Interviewer: A methionine sits in a loop of the target, just ahead of a strand, at the site this nanobody is meant to bind. The target is a HicB-family antitoxin from Bacteroidota, possibly one domain of it.

Its sequence is: METLRYKGFVGSIEAELKDNTLYGKVLGLDAKTMITYEGSTLSELKKDFQNGVDDYIAHCKEHNIPLHKSYSGNFNIRIPSDLHAKIAATAQSAGLSLNAFIKDTLSKAVM

The starting nanobody is: QVQLVESGGGLVQPGRSLRLSCAASGYTITFVGMAWYRQAPGKQRELVASISRGGSPNYADSVKGRFTISRDNGKNTVYLQMNSLKPEDTAVYYCNVAGSDYWGQGTQVTVSS

Co-folded model of the target and the binder:
């Protein structure tokens, strides 16, 4: 699934074929926050997405609202025990802590 | 959950005015585009007016110069000022968060002698 990315925000890309318009919304926000954008071309859509993110950032700064308040950076996952052993061994052979190895791997997957 | 509630519809004579309101709850409208659609009996729903996050309006040709869309983000509300109403403006008017499937229940506008 193709996404837009800007300043750490990720947004969807959708098409309304009846009107030949593109639209989307910023993903991963809390349930009470929605940011939408639209455009007639991908270039216009990207620009509107960036403007919406910039407006939200400015609003949060003005009202002392933390950005990404729904995400602490800490979370739990469940994985098979054999996968856990494999990533622990891989991290050790690379000279990394398990957390550092996972963080690096996830960073590459979402770039 | 997002709720959109339209109000301000009614029965009016041709040439008169109405102001529709769309009050949003569950989300702030500050960061979204908003739109008004209408649906007359036996016809497909059609866009009447839209307003961007920044307040830039757009209108269907049939209503340009007569209708004005506006937003008050502080009241979480979008308005449609409808002037010089004609019988062909008779329809149920719906509010929508642009680019989404969030719709209000509609408010009836009837323009007739």
């Amino acid at each position: 699934m193709e996404t837009l990315r800007y300043k750490g925000f990720v947004g969807s890309i959708e098409a309304e074929l009846k009107d030949n318009t593109l639209y989307g919304k910023v993903l991963g926000l809390d349930a009470k926050t929605m940011i939408t954008y639209e455009g007639s071309t991908l270039s216009e859509l990207k620009k509107d997405f960036q403007n919406g993110v910039d407006d939200y950032i400015a609003h949060c700064k003005e009202h002392n609202i933390p950005l990404h308040k729904s995400y602490s950076g800490n979370f739990n996952i469940r994985i098979p025990s054999d996968l856990h052993a494999k990533i622990a061994a891989t991290a050790q052979s690379a000279g990394l802590s398990l957390n550092a190895f996972i963080k690096d791997t996830l960073s590459k997957a979402v770039m | 959950q997002v709720q959109l509630v339209e109000s301000g519809g009614g029965l009016v004579q041709p040439g008169r005015s109405l102001r529709l309101s769309c009050a949003a709850s569950g989300y702030t409208i500050t960061f979204v585009g908003m739109a008004w659609y209408r649906q007359a009996p036996g016809k497909q729903r059609e866009l009447v007016a839209s307003i961007s996050r920044g307040g830039s309006p757009n209108y269907a040709d049939s209503v340009k110069g007569r209708f004005t869309i506006s937003r008050d983000n502080g009241k979480n509300t979008v308005y449609l000022q409808m002037n010089s109403l004609k019988p062909e403006d008779t329809a149920v008017y719906y509010c929508n968060v642009a680019g989404s499937d969030y719709w209000g229940q509609g408010t009836q506008v009837t323009v007739s002698s």

How do the two meet?

Designer: All the structures here are modeled, so every effect on binding is a prediction, not a measurement. Numbering runs sequentially along each chain, without an antibody scheme. That methionine, Met34, touches the binder's Tyr27, Val32, Val97 and Tyr102. The binder's CDR1 backbone hydrogen-bonds to Thr36 in the target's strand, while its Phe31 and Arg53 reach a target helix.

Interviewer: What does A98K do in the binder's CDR3?

Designer: It is predicted to stabilize the complex, and this design becomes the current lead. Ala98 only grazes the target's Thr36. Lysine is long enough to form a salt bridge with Glu38 on the same strand, and that pairing of charges probably accounts for the gain.

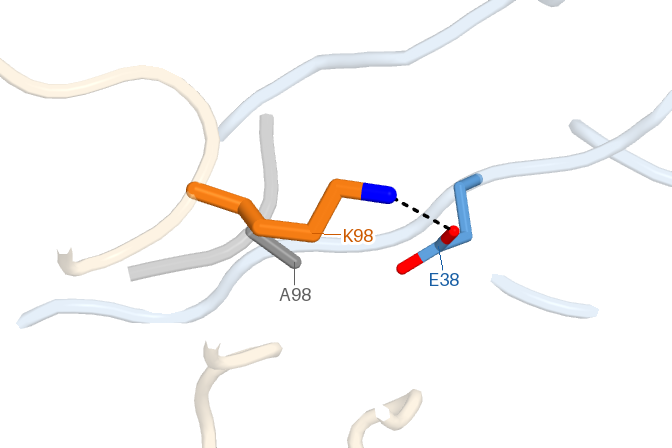
A98K is shown with the target's Glu38, with the old side chain in gray, the new one in orange and target residues in blue. These views use one predicted model apiece and draw its polar contacts as dashes; the discussion ignores those that don't recur across predictions.

Interviewer: And F31D, in CDR1?

Designer: That design is far less likely to bind, by the model, so Phe31 stays. Its ring lies against the target's Ile35 and the helix residues Asp55, Tyr56 and His59. With aspartate, the model finds no reliable placement for the binder, so there are no new contacts to read. Losing the ring and bringing a negative charge near Asp55 are both plausible causes.

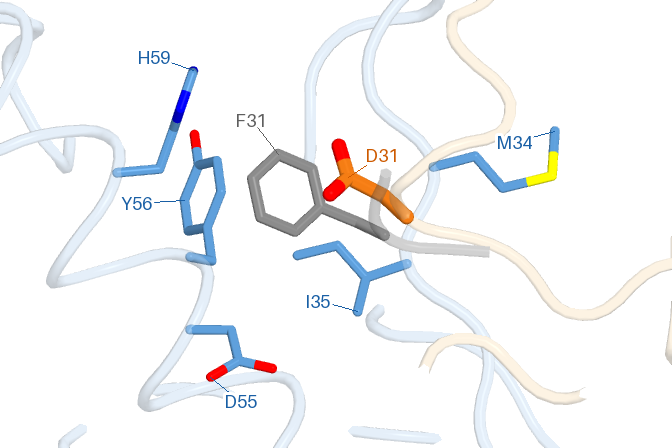
F31D is shown with the target's Met34, Ile35, Asp55, Tyr56 and His59.

Interviewer: How does G99S fare in CDR3?

Designer: Predicted binding is about the same, and the current lead stands. Serine rests against the target's Tyr23, which glycine only brushes, and the binder's Tyr27 picks up contact with the target's Lys32. Neither seems to add much.

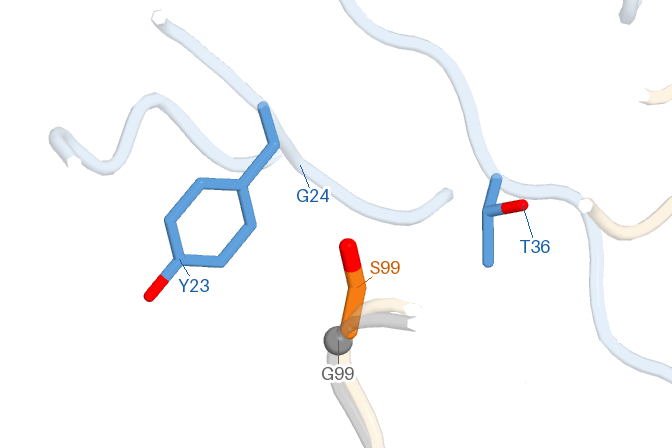
G99S is shown with the target's Tyr23, Gly24 and Thr36.

Interviewer: What about G26D in CDR1?

Designer: The design is neither a better nor a poorer predicted binder, so Gly26 remains. An acid might pair with the target's Lys32, but aspartate only skims it, as glycine does, and no salt bridge forms. The binder's Tyr27 again contacts Lys32.

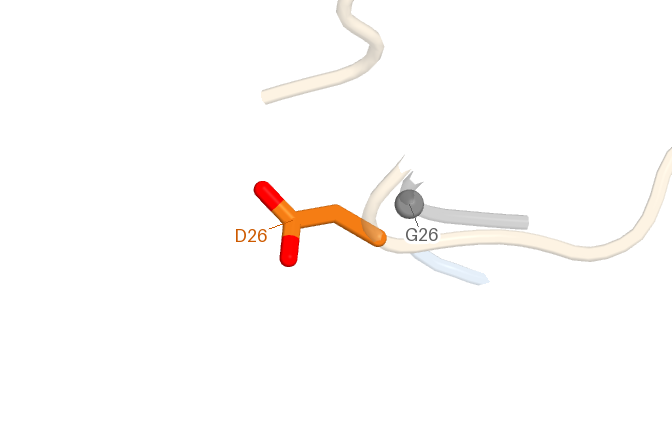
G26D is shown with no target residue close enough to be drawn.

Interviewer: What happens with F31Y?

Designer: It is predicted to bind worse and is not kept. Tyrosine preserves the contacts with the target's Ile35, Tyr56 and His59 and the backbone bond to Thr36. It adds a hydrogen bond to His59 but loses touch with Asp55. Elsewhere, the binder's Tyr27 and Lys98 settle against Lys32 and Glu38, respectively. The contacts don't clearly explain the decline, though the hydroxyl may cost more to bury than its bond repays.

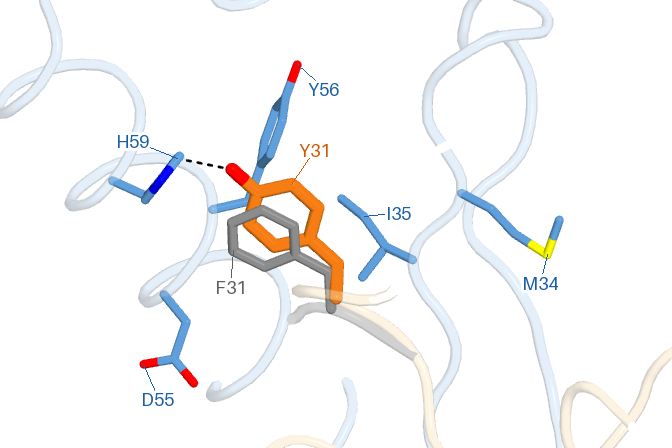
F31Y is shown with the target's Ile35, Asp55, Tyr56 and His59.

Interviewer: And G33A, further along CDR1?

Designer: Predicted stability is essentially unchanged, and Gly33 is retained. Both residues hydrogen-bond to the target's Thr36 through their backbone. The methyl group apparently fits without contributing anything.

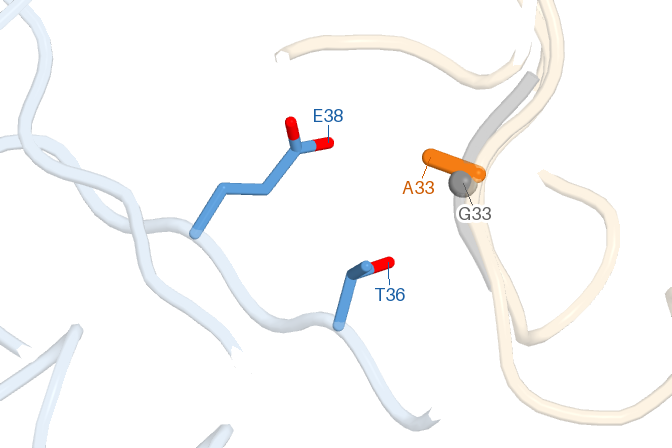
G33A is shown with the target's Thr36 and Glu38.

Interviewer: Where does F31T leave the design?

Designer: It is a poorer predicted binder than the current lead, which stays. Threonine keeps the backbone bond to the target's Thr36, still touches Ile35 and Tyr56, and adds a hydrogen bond to the backbone of Met34. It no longer reaches Asp55 or His59, however. The new bond seems not to make up for the ring's broad contact with the helix.

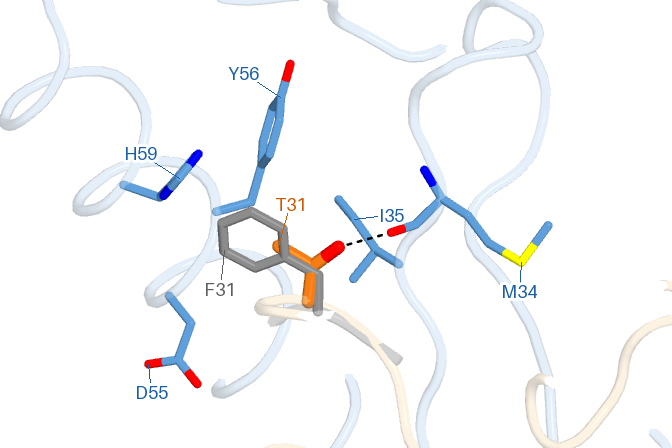
F31T is shown with the target's Met34, Ile35, Asp55, Tyr56 and His59.

Interviewer: What does N58Y do in CDR2?

Designer: By the model, binding is about as likely as before, so it isn't adopted. Asn58 has no lasting contact with the target, and tyrosine only just reaches Asp19. The binder's Tyr27 gains contact with Lys32 while its Phe31 loses Asp55. Position 58 looks too peripheral for the ring to help.

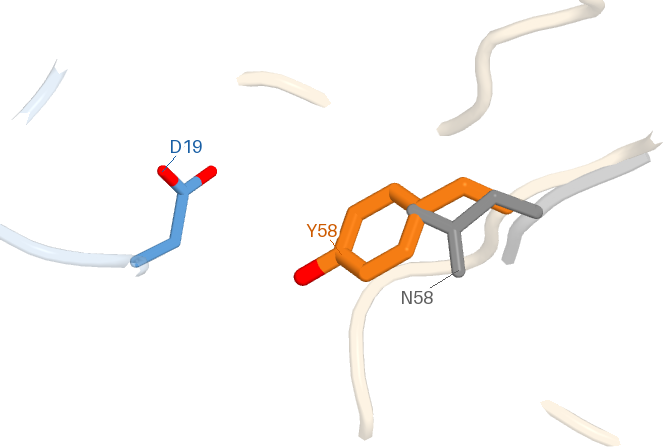
N58Y is shown with the target's Asp19.

Interviewer: How about G99I?

Designer: It is predicted to bind about equally well, and Gly99 stays. Isoleucine lies across the target's Tyr23, Gly24 and Thr36, where glycine hardly meets Tyr23. As with serine, more contact brings no predicted benefit, and the contacts don't reveal why.

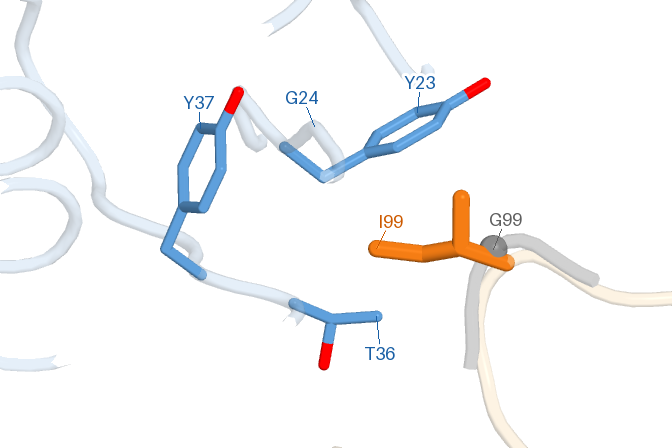
G99I is shown with the target's Tyr23, Gly24, Thr36 and Tyr37.

Interviewer: What comes of Y27W in CDR1?

Designer: This design is a better predicted binder and becomes the current lead, carrying Trp27 with Lys98. In the previous lead, Tyr27 rests on the target's Met34. Tryptophan spans both Met34 and Lys32, and the binder's Lys98 also lies closer against Glu38. The larger ring may cover the nonpolar parts of those loop side chains better. Merely touching Lys32 is unlikely to be the whole reason, since tyrosine does so in several designs with no predicted gain.

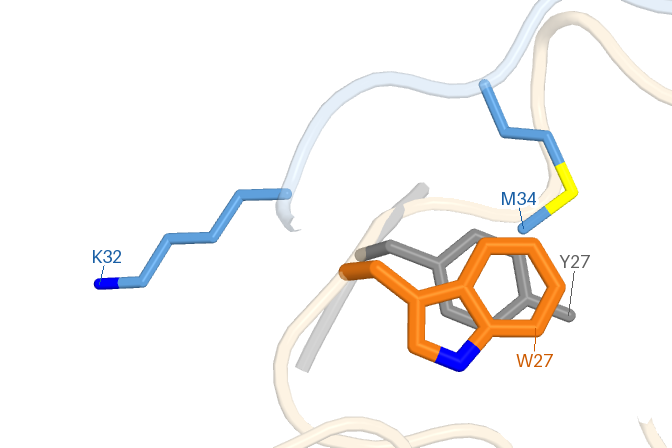
Y27W is shown with the target's Lys32 and Met34.

Interviewer: And the CDR1 replacement V32T?

Designer: The model sees little difference in stability, so Val32 remains. Threonine has nearly the same shape and touches the same target residues, Met34 and Thr36, although the binder's Lys98 loses some contact with Glu38. A little polarity seems acceptable here.

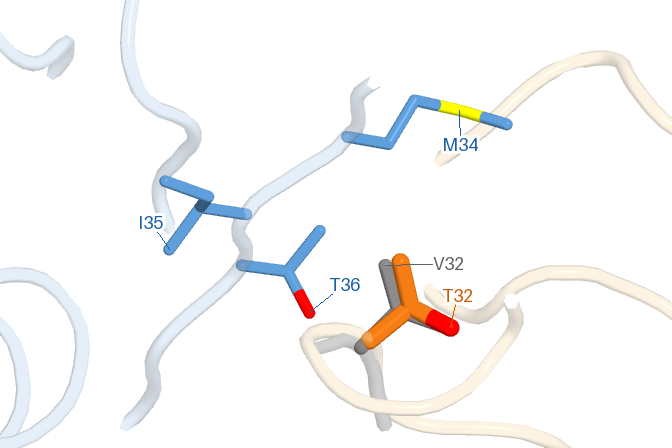
V32T is shown with the target's Met34, Ile35 and Thr36.

Interviewer: What about V32F at the same position?

Designer: It is predicted to destabilize the complex and is dropped. Phenylalanine still contacts the target's Met34 and Thr36, and the binder's Trp27 even gains a hydrogen bond to the backbone of Ala31. Those contacts don't explain the loss. Since threonine is tolerated, one inference is that the space suits a small branched side chain and a ring crowds it.

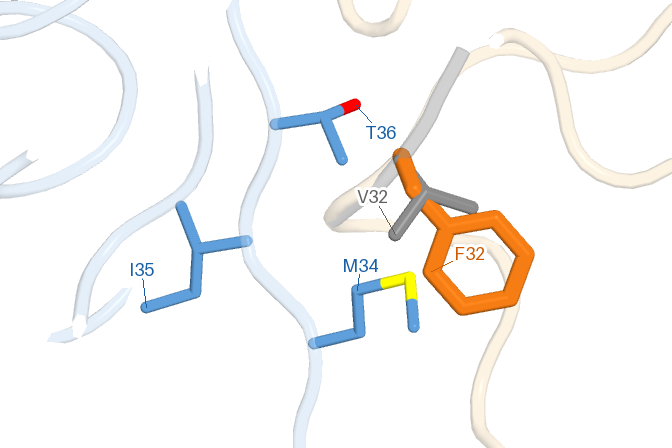
V32F is shown with the target's Met34, Ile35 and Thr36.

Interviewer: How does F31V turn out?

Designer: The design is predicted to bind far worse, and the current lead keeps Phe31. Valine makes backbone hydrogen bonds with the target's Met34 and Thr36 and touches Ile35, but the helix contacts with Asp55, Tyr56 and His59 are gone. Being hydrophobic is apparently not enough. Taken with aspartate, threonine and tyrosine, this suggests the site favors a ring that reaches the helix and carries no polar group.

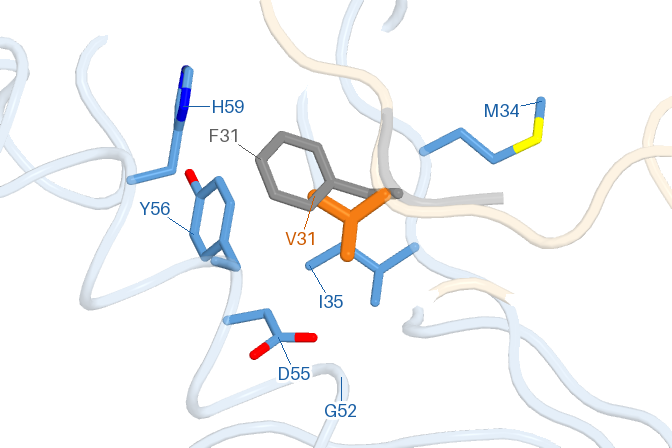
F31V is shown with the target's Ile35, Asp55, Tyr56 and His59.

Interviewer: What does R53T do in CDR2?

Designer: It is predicted to destabilize the complex greatly, so Arg53 stays. Arginine forms salt bridges with the target's Asp48 and Asp55, hydrogen-bonds to the backbone of Thr36 and Asp48, and lies over Gly52. Short, uncharged threonine makes only glancing contact with Thr36 and Asp48, and the binder's Lys98 also loses some contact with Glu38. Arginine's reach and charge probably let it tie the target's strand and acidic helix to the binder at once.

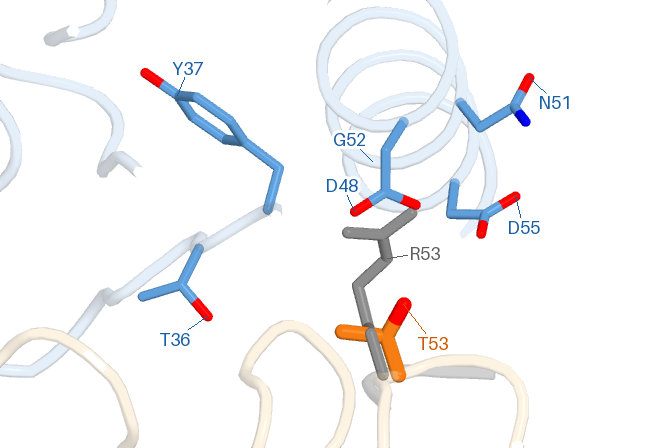
R53T is shown with the target's Thr36, Asp48, Gly52 and Asp55.

Interviewer: And S100Q, in CDR3?

Designer: The design is more likely to bind, by the model, and becomes the current lead, with Gln100 joining Trp27 and Lys98. Ser100 makes no consistent contact with the target. Glutamine hydrogen-bonds to the backbone of Gly24 and rests against Lys25 and Thr36. Its extra length likely brings a polar tip within reach of a strand that serine cannot engage.

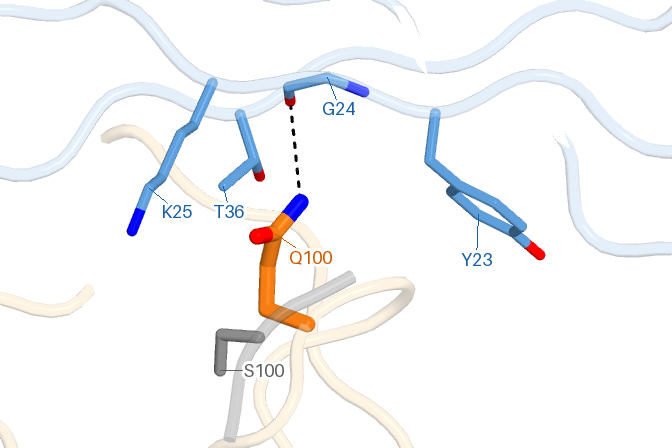
S100Q is shown with the target's Tyr23, Gly24, Lys25 and Thr36.

Interviewer: What is the effect of G33R?

Designer: Predicted binding is worse, and Gly33 is kept. Arginine preserves the backbone bond to the target's Thr36, lies against Tyr37 and Glu38, and forms a salt bridge with Glu38. The binder's Phe31 also regains contact with Asp55. But its Arg53 loses the Asp55 salt bridge and the Gly52 contact, and its Lys98 comes away from Tyr23. Given that alanine is tolerated, a bulky positive side chain here may unsettle the positive residues already in place.

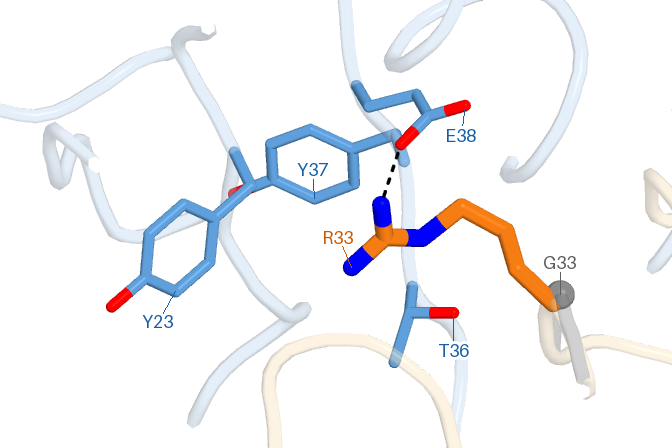
G33R is shown with the target's Tyr23, Thr36, Tyr37 and Glu38.

Interviewer: How does G26Y compare?

Designer: It is an equally good predicted binder, more or less, and the current lead is unchanged. Glycine brushes the target's Ala31 and Lys32, and tyrosine only Lys32. Like aspartate, it appears to sit too far out to matter.

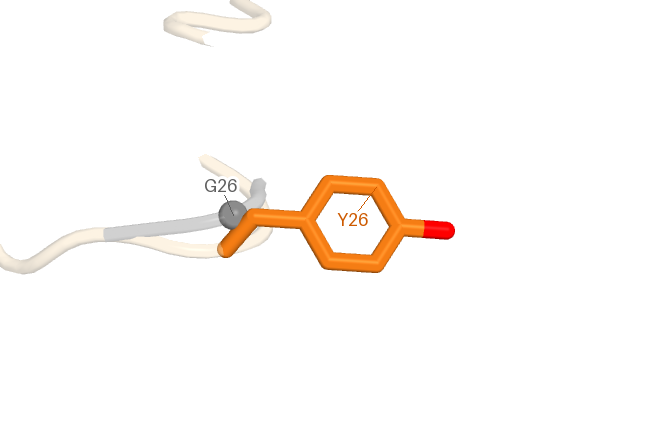
G26Y is shown with no target residue close enough to be drawn.

Interviewer: Which design is best overall?

Designer: The one combining A98K, Y27W and S100Q. It is predicted to bind far better than the starting nanobody, and the model is confident of its interface.

Its sequence is: QVQLVESGGGLVQPGRSLRLSCAASGWTITFVGMAWYRQAPGKQRELVASISRGGSPNYADSVKGRFTISRDNGKNTVYLQMNSLKPEDTAVYYCNVKGQDYWGQGTQVTVSS

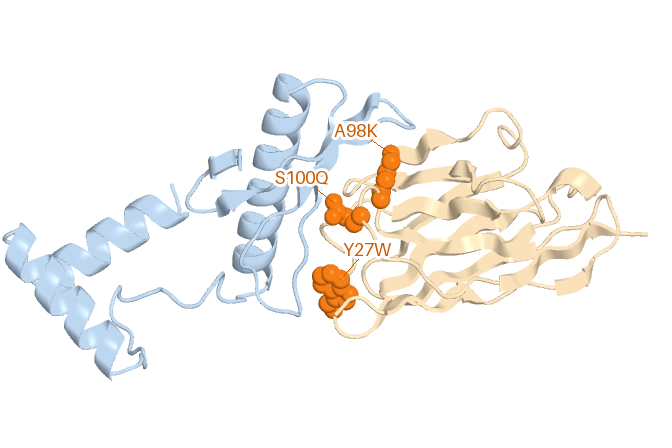
The whole final complex is shown with the target in pale blue, the binder in pale orange and the side chains that differ from the start as orange spheres.

Interviewer: So what does this target want from a binder?

Designer: The predictions favor two anchors on the target's helix: the binder's Phe31 against Tyr56, His59 and the nearby Ile35, and its Arg53 pairing with Asp48 and Asp55. The backbone at binder positions 31 and 33 bonds to the target's Thr36, and small side chains suit positions 32 and 33.

Around that core, they favor a large aromatic at binder position 27, which in the final model rests on the target's Lys32 while the binder's Val32 and Tyr102 cover Met34. They also favor lysine at 98 to meet Glu38, and a long polar side chain at 100 to reach the backbone of Gly24.

The replacements tried at binder positions 26, 58 and 99 make little predicted difference. The predictions argue against shrinking Phe31 or adding polarity to it, trading Arg53 for a short neutral residue, and putting bulk at 32 or 33, even when that brings a new hydrogen bond or salt bridge.